# Designing a three-helix minibinder against a bacterial Peptidase A2 domain

## The target and the starting design

The target is a Peptidase A2 domain-containing protein from Bacteria, possibly one domain of a longer protein. Its Asp-Thr-Gly motif, which begins at Asp26, is the signature that aspartic proteases use to place their catalytic aspartate.

Target sequence: MGLFRVEIQVLPAVGDTVKTMSVLVDTGASYLALPGSLLTSLGYRPIDRQRVVFATGEAAVWDVAEVRVRLQGRERTVLAFLTPDGAPQLLGAQTLETFGLGVDPLGKRLIPVDAYLAYCS

The binder is an 85-residue minibinder built from three helices.

Starting design: SSEAAAAEAVLVLFKDMMRVWAEASKAKGRPLDEEMYERFAAIRDEYLERMEREIRRAPPGEYERIIREHLEEQRRRQMELAKSQ

Predicted structure:
């Protein structure tokens, strides 16, 4: 199934310059993935380092920031990986969940989704 | 727990895929194209699905082995794929 792009706006943490970006929707990515150089230039700082220990004992540590994003007229704060320059820019599964959106893979578009939690106790 | 292991698997496979992507892009002198990303992502999703099924059925002592083996296979296939372009 082919991936598709959507437009987002990344709001600055400092100043008033908004960055419009075209990102690939990839539900196999947990968070939004954006260039660290871009996020730093917008005034964001890492709030956490996502530590992953591989089965080989090797650890992978990536910086994470809380980033303000506008998508389809809504603004939300989401987690974003700070990626190296040249890496693809991605919109991940947790980002979509935060906006209440799912993927229509045949139509290659984002669609609203409702989450139902049934409580009987 | 198997849910925690499955969540770890998603992060591990994604991060390693991006490492392979960055290395291949550096060797080529420019980022790989979007079609190649889609193919990398398809390989990752294949191993992620398989790994999640195996983790669900396995005792906790085997999670680390399962993740490592799938990661090594994903890496090999993605590296081979990058060389073909």
């Amino acid at each position: 199934m082919g991936l598709f792009r959507v437009e987002i706006q990344v709001l600055p943490a400092v100043g008033d310059t908004v960055k419009t970006m075209s990102v690939l929707v990839d539900t196999g990515a947990s968070y939004l993935a954006l260039p660290g150089s871009l996020l730093t230039s917008l005034g964001y700082r890492p709030i956490d380092r996502q530590r992953v220990v591989f089965a080989t004992g090797e650890a992978a540590v990536w910086d994470v920031a809380e980033v303000r994003v506008r998508l389809q007229g809504r603004e939300r704060t989401v987690l974003a990986f700070l990626t190296p320059d040249g890496a693809p820019q991605l919109l991940g599964a947790q980002t979509l969940e935060t906006f209440g959106l799912g993927v229509d893979p045949l139509g290659k578009r984002l669609i609203p989704v409702d989450a139902y939690l049934a409580y009987c106790s | 727990s198997s849910e925690a292991a499955a969540a770890e698997a998603v992060l591990v496979l994604f991060k390693d895929m991006m490492r392979v992507w960055a290395e291949a892009s550096k060797a080529k002198g420019r980022p790989l194209d979007e079609e190649m990303y889609e193919r990398f992502a398809a390989i990752r999703d294949e191993y992620l699905e398989r790994m999640e099924r195996e983790i669900r059925r396995a005792p906790p002592g085997e999670y680390e082995r399962i993740i490592r083996e799938h990661l090594e296979e994903q890496r090999r296939r993605q590296m081979e794929l990058a060389k073909s372009q």

Every structure and every binding outcome below is computed; nothing here has been measured.

The starting design lays helix 1 across a largely nonpolar surface. Binder Phe14 sits among target Ala29, Trp62, Phe81 and Leu90. Lys15 lies against Trp62 and Phe81, Leu11 against Val52, Met18 against Trp62, Ala87 and Pro88, and Trp21 against Pro88.

Helix 2 brings more polar chemistry. Binder Glu34 forms a salt bridge with target Arg5 and touches Leu24. Tyr37 reaches Leu3, Leu24, Pro88 and Leu90 and hydrogen-bonds to Asp26. Glu38 hydrogen-bonds to the backbone of Leu3, and Arg44 pairs with Asp26 while resting on Gly28.

Each round applies one or two mutations to the incumbent, the best design so far. The variant replaces the incumbent only if it is predicted to bind better.

## Round 1: Phe14Pro/Arg44Phe

Here is the call for Phe14Pro/Arg44Phe: predicted binding is down, and by a wide margin. The incumbent stays. In it, Phe14 on helix 1 fills a nonpolar patch formed by target Ala29, Trp62, Phe81 and Leu90, while Arg44 on helix 2 pairs with Asp26. The model cannot place the variant reliably, so its new contacts are unknown. Proline disfavors the middle of a helix and phenylalanine has no charge to offer Asp26, so either mutation could plausibly do harm. The pair does not separate them.

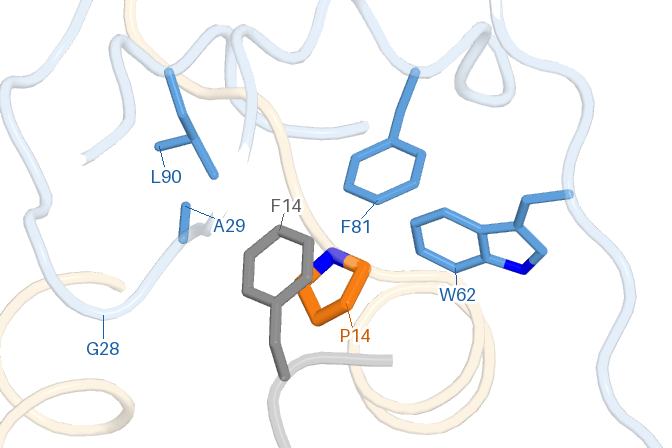
Phe14Pro laid onto the earlier design's pose, with the old side chain gray, the new one orange, and target residues Gly28, Ala29, Trp62, Phe81 and Leu90 blue. Dashes in these pictures mark polar contacts in a single prediction; some don't hold up in repeat predictions, and the text doesn't count them.

## Round 2: Ala22Leu

Binding with Ala22Leu improves, by prediction, and the variant becomes the incumbent. Position 22 is near the end of helix 1, where the small alanine makes no lasting contact with the target. Leucine reaches the loop at Pro84, Gly86 and Ala87. The likely reason is simple: a larger nonpolar side chain covers a nonpolar stretch of loop that alanine leaves open. Elsewhere, binder Asp16 now rests against Phe54.

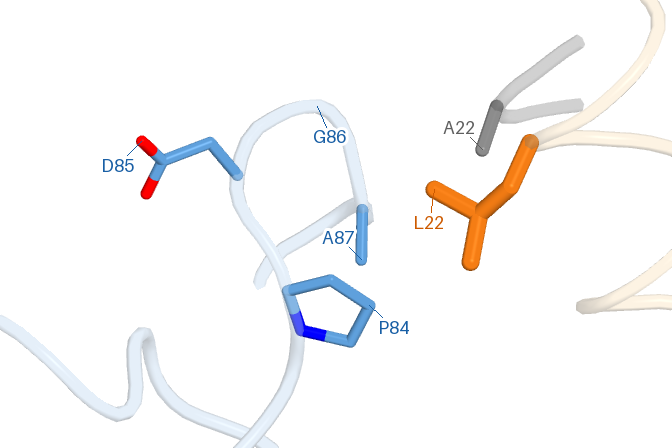
Ala22Leu beside target residues Pro84, Asp85, Gly86 and Ala87.

## Round 3: Leu22Met/Arg68Glu

The predicted effect of Leu22Met/Arg68Glu on binding is neutral, so the incumbent keeps Leu22 and Arg68. Met22 still covers target Gly86 and Ala87 but gives up Pro84. On helix 3, residue 68 touches Ala55 both as arginine and as glutamate, despite the reversed charge. Methionine is also nonpolar, which probably explains why it can stand in for leucine here, although a small loss at one position could be hidden by a small gain at the other.

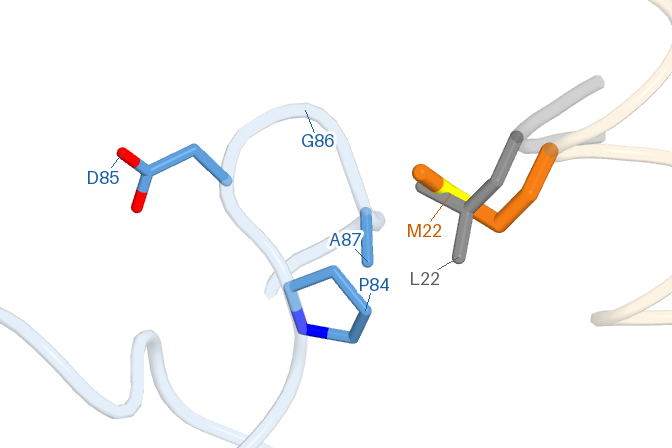
Leu22Met beside target residues Pro84, Asp85, Gly86 and Ala87.

## Round 4: Tyr37Glu/Arg44Gln

Here is the call for Tyr37Glu/Arg44Gln: binding is predicted to be far weaker, and the incumbent stands. Both positions are on helix 2 and both meet target Asp26, Tyr37 through a hydrogen bond and Arg44 through a salt bridge. Tyr37 also spreads over Leu3, Leu24, Pro88 and Leu90. No trustworthy placement emerges for the variant. The charges suggest why: glutamate brings a second negative charge toward Asp26, just as glutamine removes the positive one. How much each contributes is unresolved.

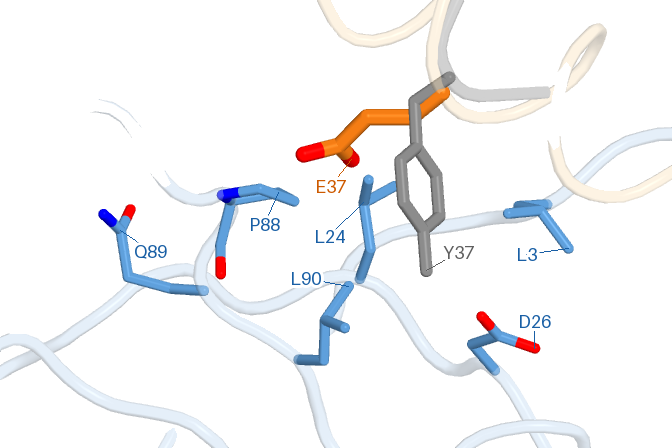
Tyr37Glu laid onto the earlier design's pose, with target residues Leu3, Leu24, Asp26, Pro88, Gln89 and Leu90.

## Round 5: Arg68Glu/Arg75Lys

Binding with Arg68Glu/Arg75Lys holds about level in the prediction, and the incumbent is unchanged. Both residues are on helix 3, at the margin of the interface. Arg68 touches target Ala55, and Arg75 only grazes Phe54 and Thr56; neither replacement keeps a lasting contact. On helix 1, Lys15 loses its hydrogen bond to the backbone of Gln50 and its contacts with Val52 and Trp62, while Leu11 picks up Phe54 and Val12 picks up Thr56. These gains may offset the losses.

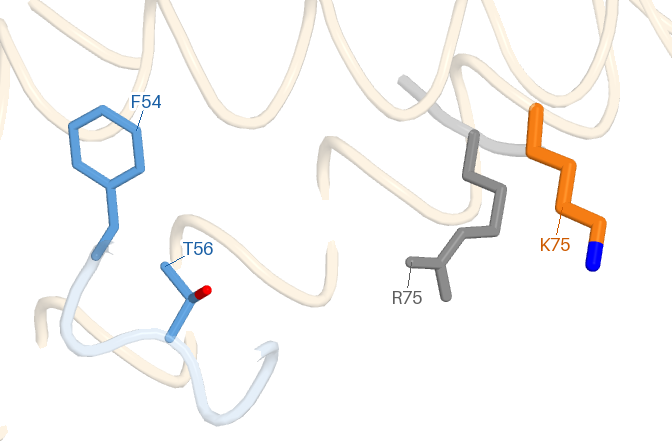
Arg75Lys beside target residues Phe54 and Thr56.

## Round 6: Lys15Ala/Arg44Asn

The predicted effect of Lys15Ala/Arg44Asn on binding is detrimental, and the incumbent remains. Lys15, on helix 1, lies along target Val52, Trp62 and Phe81 and hydrogen-bonds to the backbone of Gln50; Ala15 keeps only a faint touch on Trp62. On helix 2, Asn44 loses the salt bridge with Asp26 and hardly meets Gly28. Binder Asp45 also ends up near Asp26, like charge facing like. Lost side-chain reach and lost charge pairing are both reasonable explanations, and this round cannot rank them.

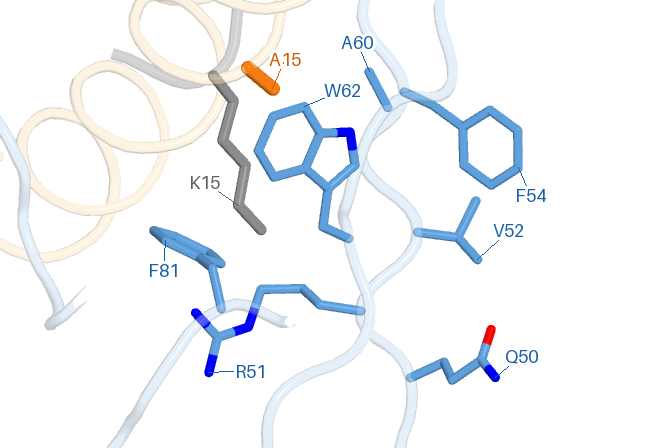
Lys15Ala beside target residues Gln50, Arg51, Val52, Phe54, Ala60, Trp62 and Phe81.

## Round 7: Glu38Thr/Arg44Ala

Here is the call for Glu38Thr/Arg44Ala: predicted binding is sharply down, and the incumbent holds its place. Glu38 on helix 2 hydrogen-bonds to the backbone of target Leu3 and lies against that residue. Arg44, further along the same helix, holds Asp26 by charge. The variant's position on the target is too uncertain to read. Alanine cannot pair with Asp26, which probably hurts, but the shorter threonine at 38 may share the blame.

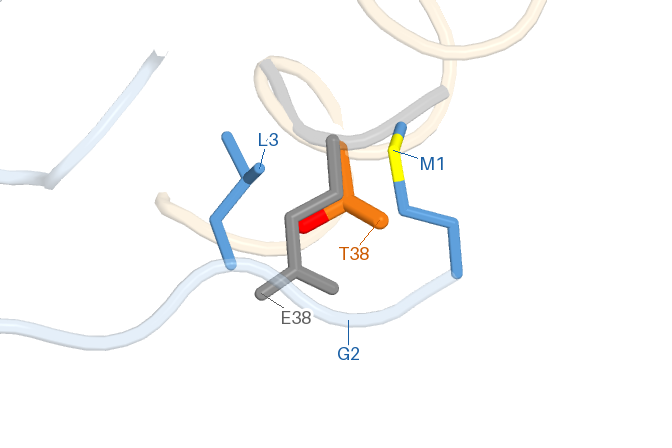
Glu38Thr laid onto the earlier design's pose, with target residues Met1, Gly2 and Leu3.

## Round 8: Val10Leu/Glu34Phe

Binding with Val10Leu/Glu34Phe worsens, according to the prediction, so neither mutation is kept. Val10, on helix 1, only brushes target Gly28 and Ser30; Leu10 settles against Gly28. On helix 2, Phe34 still covers Arg5 and Leu24 and adds Leu3, but the salt bridge with Arg5 is gone. Contacts also disappear elsewhere: Phe14 with Phe81, Lys15 with the backbone of Gln50, and Arg68 with Ala55. Added nonpolar contact apparently does not make up for these losses, though the two mutations remain entangled.

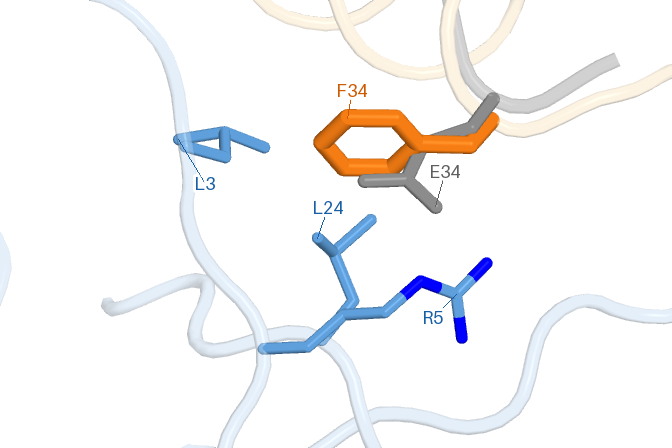
Glu34Phe beside target residues Leu3, Arg5 and Leu24.

## Round 9: Pro31Leu/Glu38Leu

The predicted effect of Pro31Leu/Glu38Leu on binding is detrimental, and the incumbent carries on. Residue 31 is in the loop before helix 2, where proline just grazes target Gly86 and leucine makes firmer contact. At position 38, leucine still covers Leu3 but cannot form the hydrogen bond that glutamate makes to its backbone. Lys15 also loses its hydrogen bond to the Gln50 backbone and its contact with Trp62, and Tyr37 loses packing against Asp26. The missing polar contacts are a plausible cause, shared between two mutations.

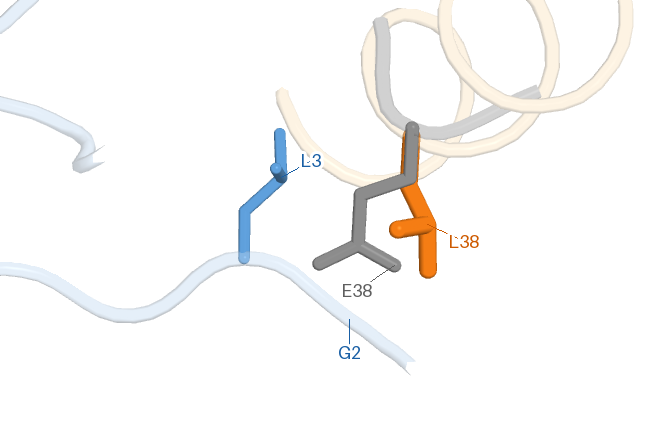
Glu38Leu beside target residues Gly2 and Leu3.

## Round 10: Ala42Leu

Here is the call for Ala42Leu: binding is predicted to be flat, and the incumbent keeps its alanine. Position 42, on helix 2, has no lasting contact with the target. Leucine adds only a glancing touch on target Met1. A larger nonpolar side chain probably helps only where there is a surface for it to cover, and here it finds very little.

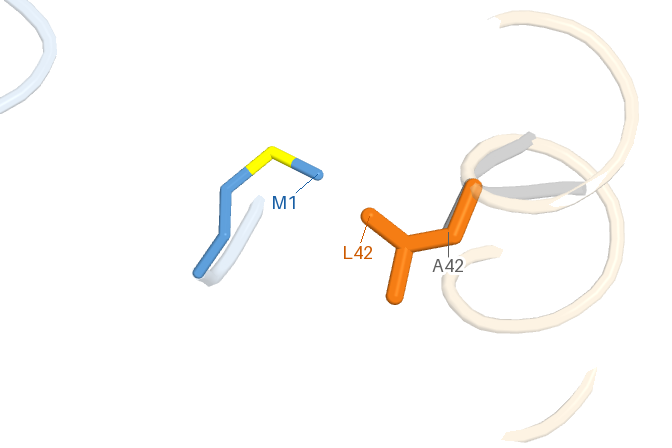
Ala42Leu beside target residue Met1.

## Round 11: Arg44Thr

Binding with Arg44Thr worsens greatly in the prediction, and the incumbent stays. This round changes position 44 alone, so the result belongs to that residue. Arg44 forms a salt bridge with target Asp26 and rests on Gly28. Threonine is shorter and uncharged, so losing the charge pairing is the likely cause. The model finds no dependable position for the variant, which leaves its actual contacts open.

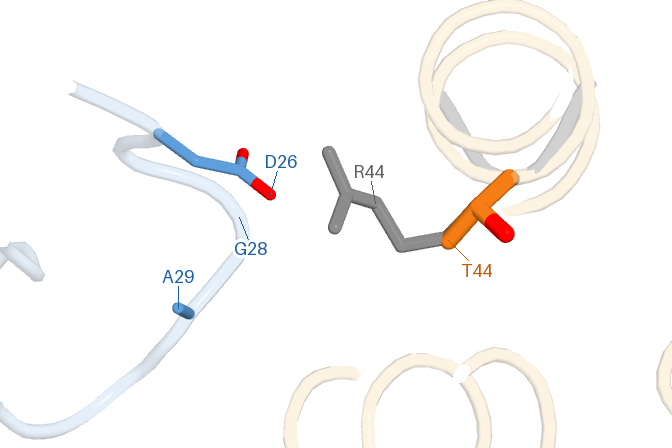
Arg44Thr laid onto the earlier design's pose, with target residues Asp26, Gly28 and Ala29.

## Round 12: Val10Thr/Asp16Asn

The predicted effect of Val10Thr/Asp16Asn on binding is strongly detrimental, and the incumbent is retained. Both positions are on helix 1. Thr10 lies against target Pro88 instead of brushing Gly28 and Ser30. Asn16 keeps Phe54 and gains side-chain hydrogen bonds to the backbones of Gly28 and Ala55. Those contacts look attractive, but the binder has moved to a different pose, so they cannot be read as additions to the old interface. The contacts do not show which mutation is responsible.

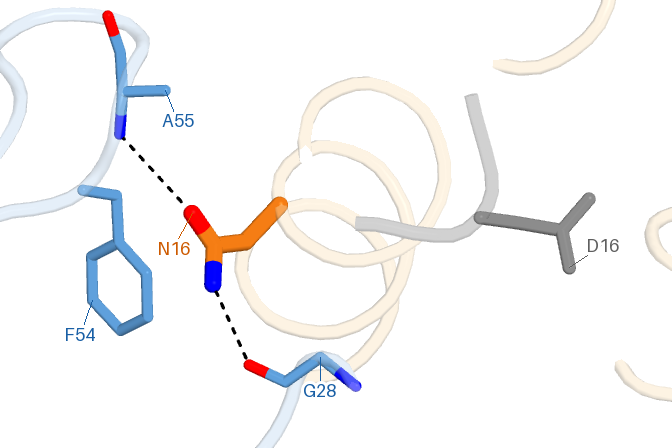
Asp16Asn with the old binder laid onto the new pose, beside target residues Gly28, Phe54 and Ala55.

## Round 13: Phe14Tyr/Met18Phe

Here is the call for Phe14Tyr/Met18Phe: predicted binding is far down, and the incumbent survives. On helix 1, Tyr14 keeps all of Phe14's contacts, with target Ala29, Trp62, Phe81 and Leu90. Phe18 keeps Trp62, Ala87 and Pro88 and adds Thr83 and Leu90. Elsewhere, Asp16 loses Phe54 and Arg68 loses Ala55. These modest losses do not account for so large a drop. Tyrosine's polar hydroxyl or phenylalanine's different shape may be poorly tolerated, but neither is tested alone.

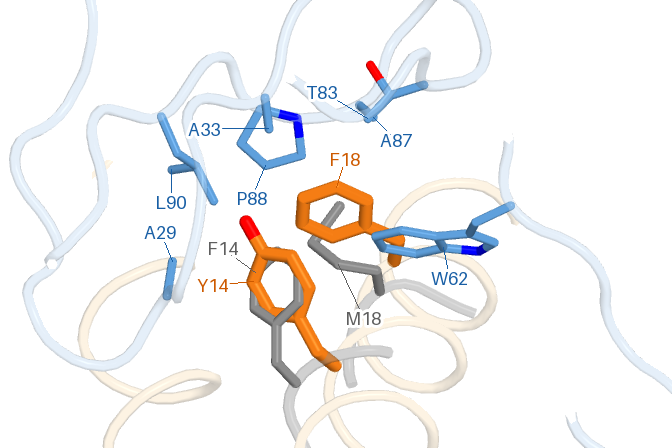
Phe14Tyr and Met18Phe beside target residues Ala29, Ala33, Trp62, Thr83, Ala87, Pro88 and Leu90.

## Round 14: Arg19Asn

Binding with Arg19Asn holds, by prediction, and the incumbent keeps its arginine. Arg19, on helix 1, lies against target Phe54 and forms a salt bridge with Glu58. Asparagine keeps neither contact, and Leu71 on helix 3 also loses Phe54. The level result suggests that this salt bridge adds little to predicted binding, in contrast to the one at position 44. The contacts alone do not explain the difference.

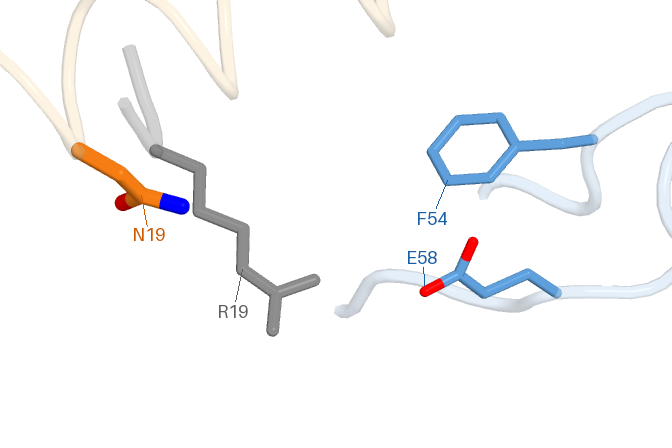
Arg19Asn beside target residues Phe54 and Glu58.

## Round 15: Asp16Leu/Leu71Glu

The predicted effect of Asp16Leu/Leu71Glu on binding is favorable, and both mutations enter the incumbent. On helix 1, residue 16 meets target Phe54 before and after, but leucine offers that aromatic ring a nonpolar partner in place of a charged one. On helix 3, Glu71 keeps Phe54 and Ala55 and adds a hydrogen bond from its side chain to the backbone of Ala55. Arg19 also gains a hydrogen bond to the backbone of Ala59. Both swaps make chemical sense, but their separate shares are unknown.

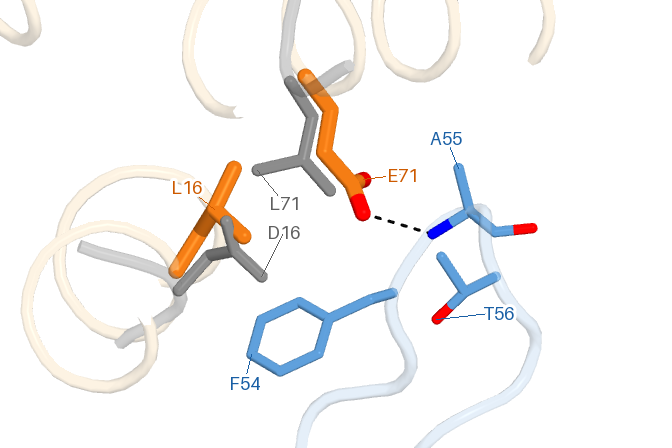
Leu71Glu and Asp16Leu beside target residues Phe54, Ala55 and Thr56.

## Round 16: Ala41Ile/Glu71Ala

Here is the call for Ala41Ile/Glu71Ala: binding is predicted to be down, and the incumbent keeps Ala41 and Glu71. On helix 2, residue 41 skims target Leu3 and Asp26 equally lightly as alanine or isoleucine. On helix 3, Ala71 loses everything Glu71 provides: contact with Phe54 and Ala55, and the hydrogen bond to the Ala55 backbone. Trp21 gains a hydrogen bond to the Gly86 backbone, while Glu38 loses Gly2. The emptied position 71 is the more visible change, but isoleucine is not cleared.

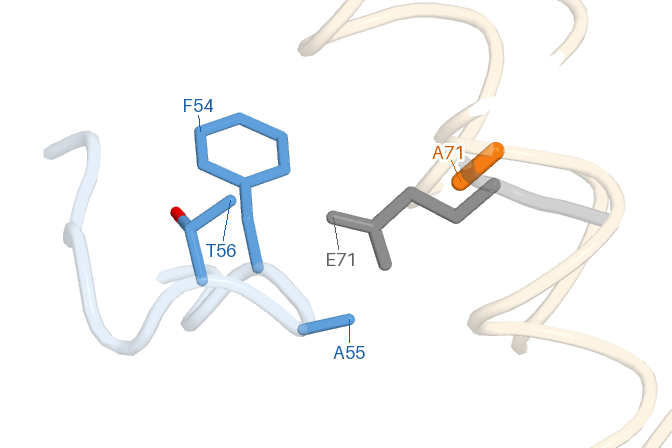
Glu71Ala beside target residues Phe54, Ala55 and Thr56.

## Round 17: Lys15Val

Binding with Lys15Val stays about level in the prediction, and the incumbent is unchanged. In the current incumbent, Lys15 on helix 1 spans target Val52, Phe54, Ala60, Trp62 and Phe81 and hydrogen-bonds to the backbone of Gln50. Val15 keeps only Val52 and Phe54. That so much contact can go at no predicted cost suggests that lysine's charge is not essential here, and that a nonpolar side chain suits this surface well enough to compensate.

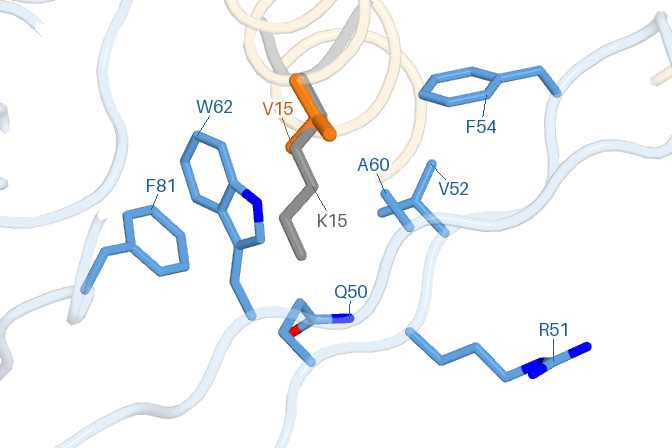
Lys15Val beside target residues Gln50, Arg51, Val52, Phe54, Ala60, Trp62 and Phe81.

## Round 18: Met17Ala

The predicted effect of Met17Ala on binding is severely detrimental, and the incumbent stays. Met17, on helix 1, has only a marginal contact with target Asp26, and the variant cannot be placed with confidence. Losing so slight a contact does not explain so large a fall. Met17 may matter for something other than direct contact, such as the binder's own packing, but the contacts cannot confirm that.

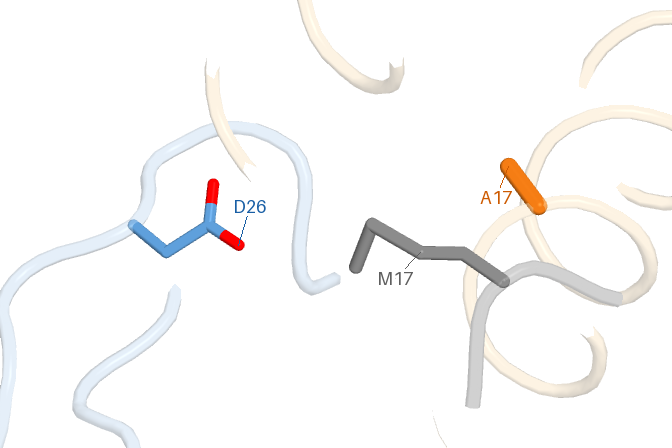
Met17Ala laid onto the earlier design's pose, with target residue Asp26.

## Round 19: Lys15Phe/Trp21Phe

Here is the call for Lys15Phe/Trp21Phe: predicted binding is up, and the variant becomes the incumbent. On helix 1, Phe15 keeps target Val52, Phe54, Ala60, Trp62 and Phe81 and adds contact with Gln50 itself, while losing lysine's hydrogen bond to the Gln50 backbone. Phe21 stays against Pro88, as Trp21 did. On helix 3, Glu72 now touches Ala55. An aromatic side chain at position 15 probably suits this mostly nonpolar surface, though Trp21Phe may also contribute.

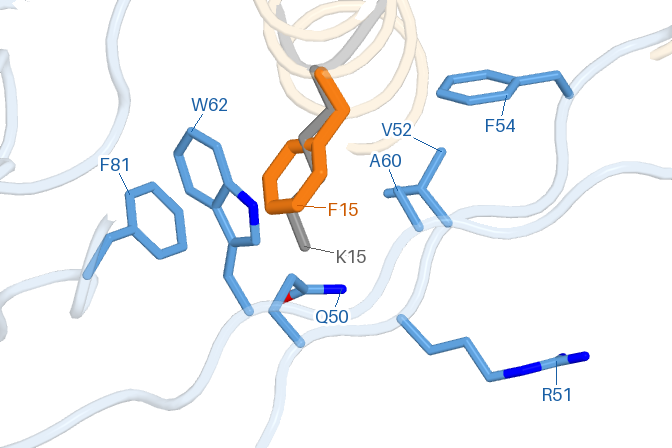
Lys15Phe beside target residues Gln50, Arg51, Val52, Phe54, Ala60, Trp62 and Phe81.

## The final design

The last incumbent is the best design overall. It carries Lys15Phe, Asp16Leu, Trp21Phe, Ala22Leu and Leu71Glu, and it is predicted to bind far better than the starting design, in a pose the model places with confidence.

Final design: SSEAAAAEAVLVLFFLMMRVFLEASKAKGRPLDEEMYERFAAIRDEYLERMEREIRRAPPGEYERIIREHEEEQRRRQMELAKSQ

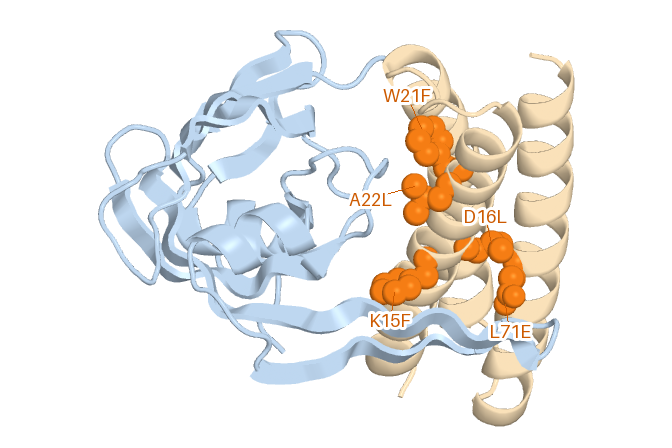
The whole final complex, with the target pale blue, the binder pale orange, and the side chains that differ from the start shown as orange spheres.

## What this target wants from a binder

The predictions favor a nonpolar helix 1 laid over the target's Val52, Phe54, Trp62, Phe81 and Pro84 to Leu90 surface. Leucine at position 22 has the clearest support, since it improves the prediction on its own; methionine looks serviceable. At position 15, valine matches lysine and phenylalanine arrives with a gain, though alongside Trp21Phe. Leucine at 16 likewise comes with a gain shared with Leu71Glu. Phe14 and Met18 are best left alone: the pair of changes to them fails badly even with the contacts preserved. Met17 also deserves protection, for reasons the interface does not reveal.

Helix 2 needs specific polar groups. Arginine at position 44, facing target Asp26, is the firmest requirement: threonine alone is predicted to be very damaging, and every other replacement tried there belongs to a losing pair. Tyr37, Glu34 and Glu38 are sensible to keep, for their contacts with Asp26, Arg5 and the Leu3 backbone, but their changes were always tested in company.

On helix 3, glutamate at 71 is favored for its reach to the Ala55 backbone, again with doubt about its separate share. Positions 19 and 42 tolerate the single changes tried, and 68 and 75 appear tolerant too, which makes them reasonable places to adjust other properties.

What to avoid is removing the positive charge opposite Asp26, adding negative charge near it, or trading helix 2's polar contacts for nonpolar bulk. Contact counting is also a poor guide by itself: some variants keep or gain contacts and still fare much worse in the prediction. The most useful next tests would separate the paired mutations, beginning with Lys15Phe, Asp16Leu and Leu71Glu one at a time.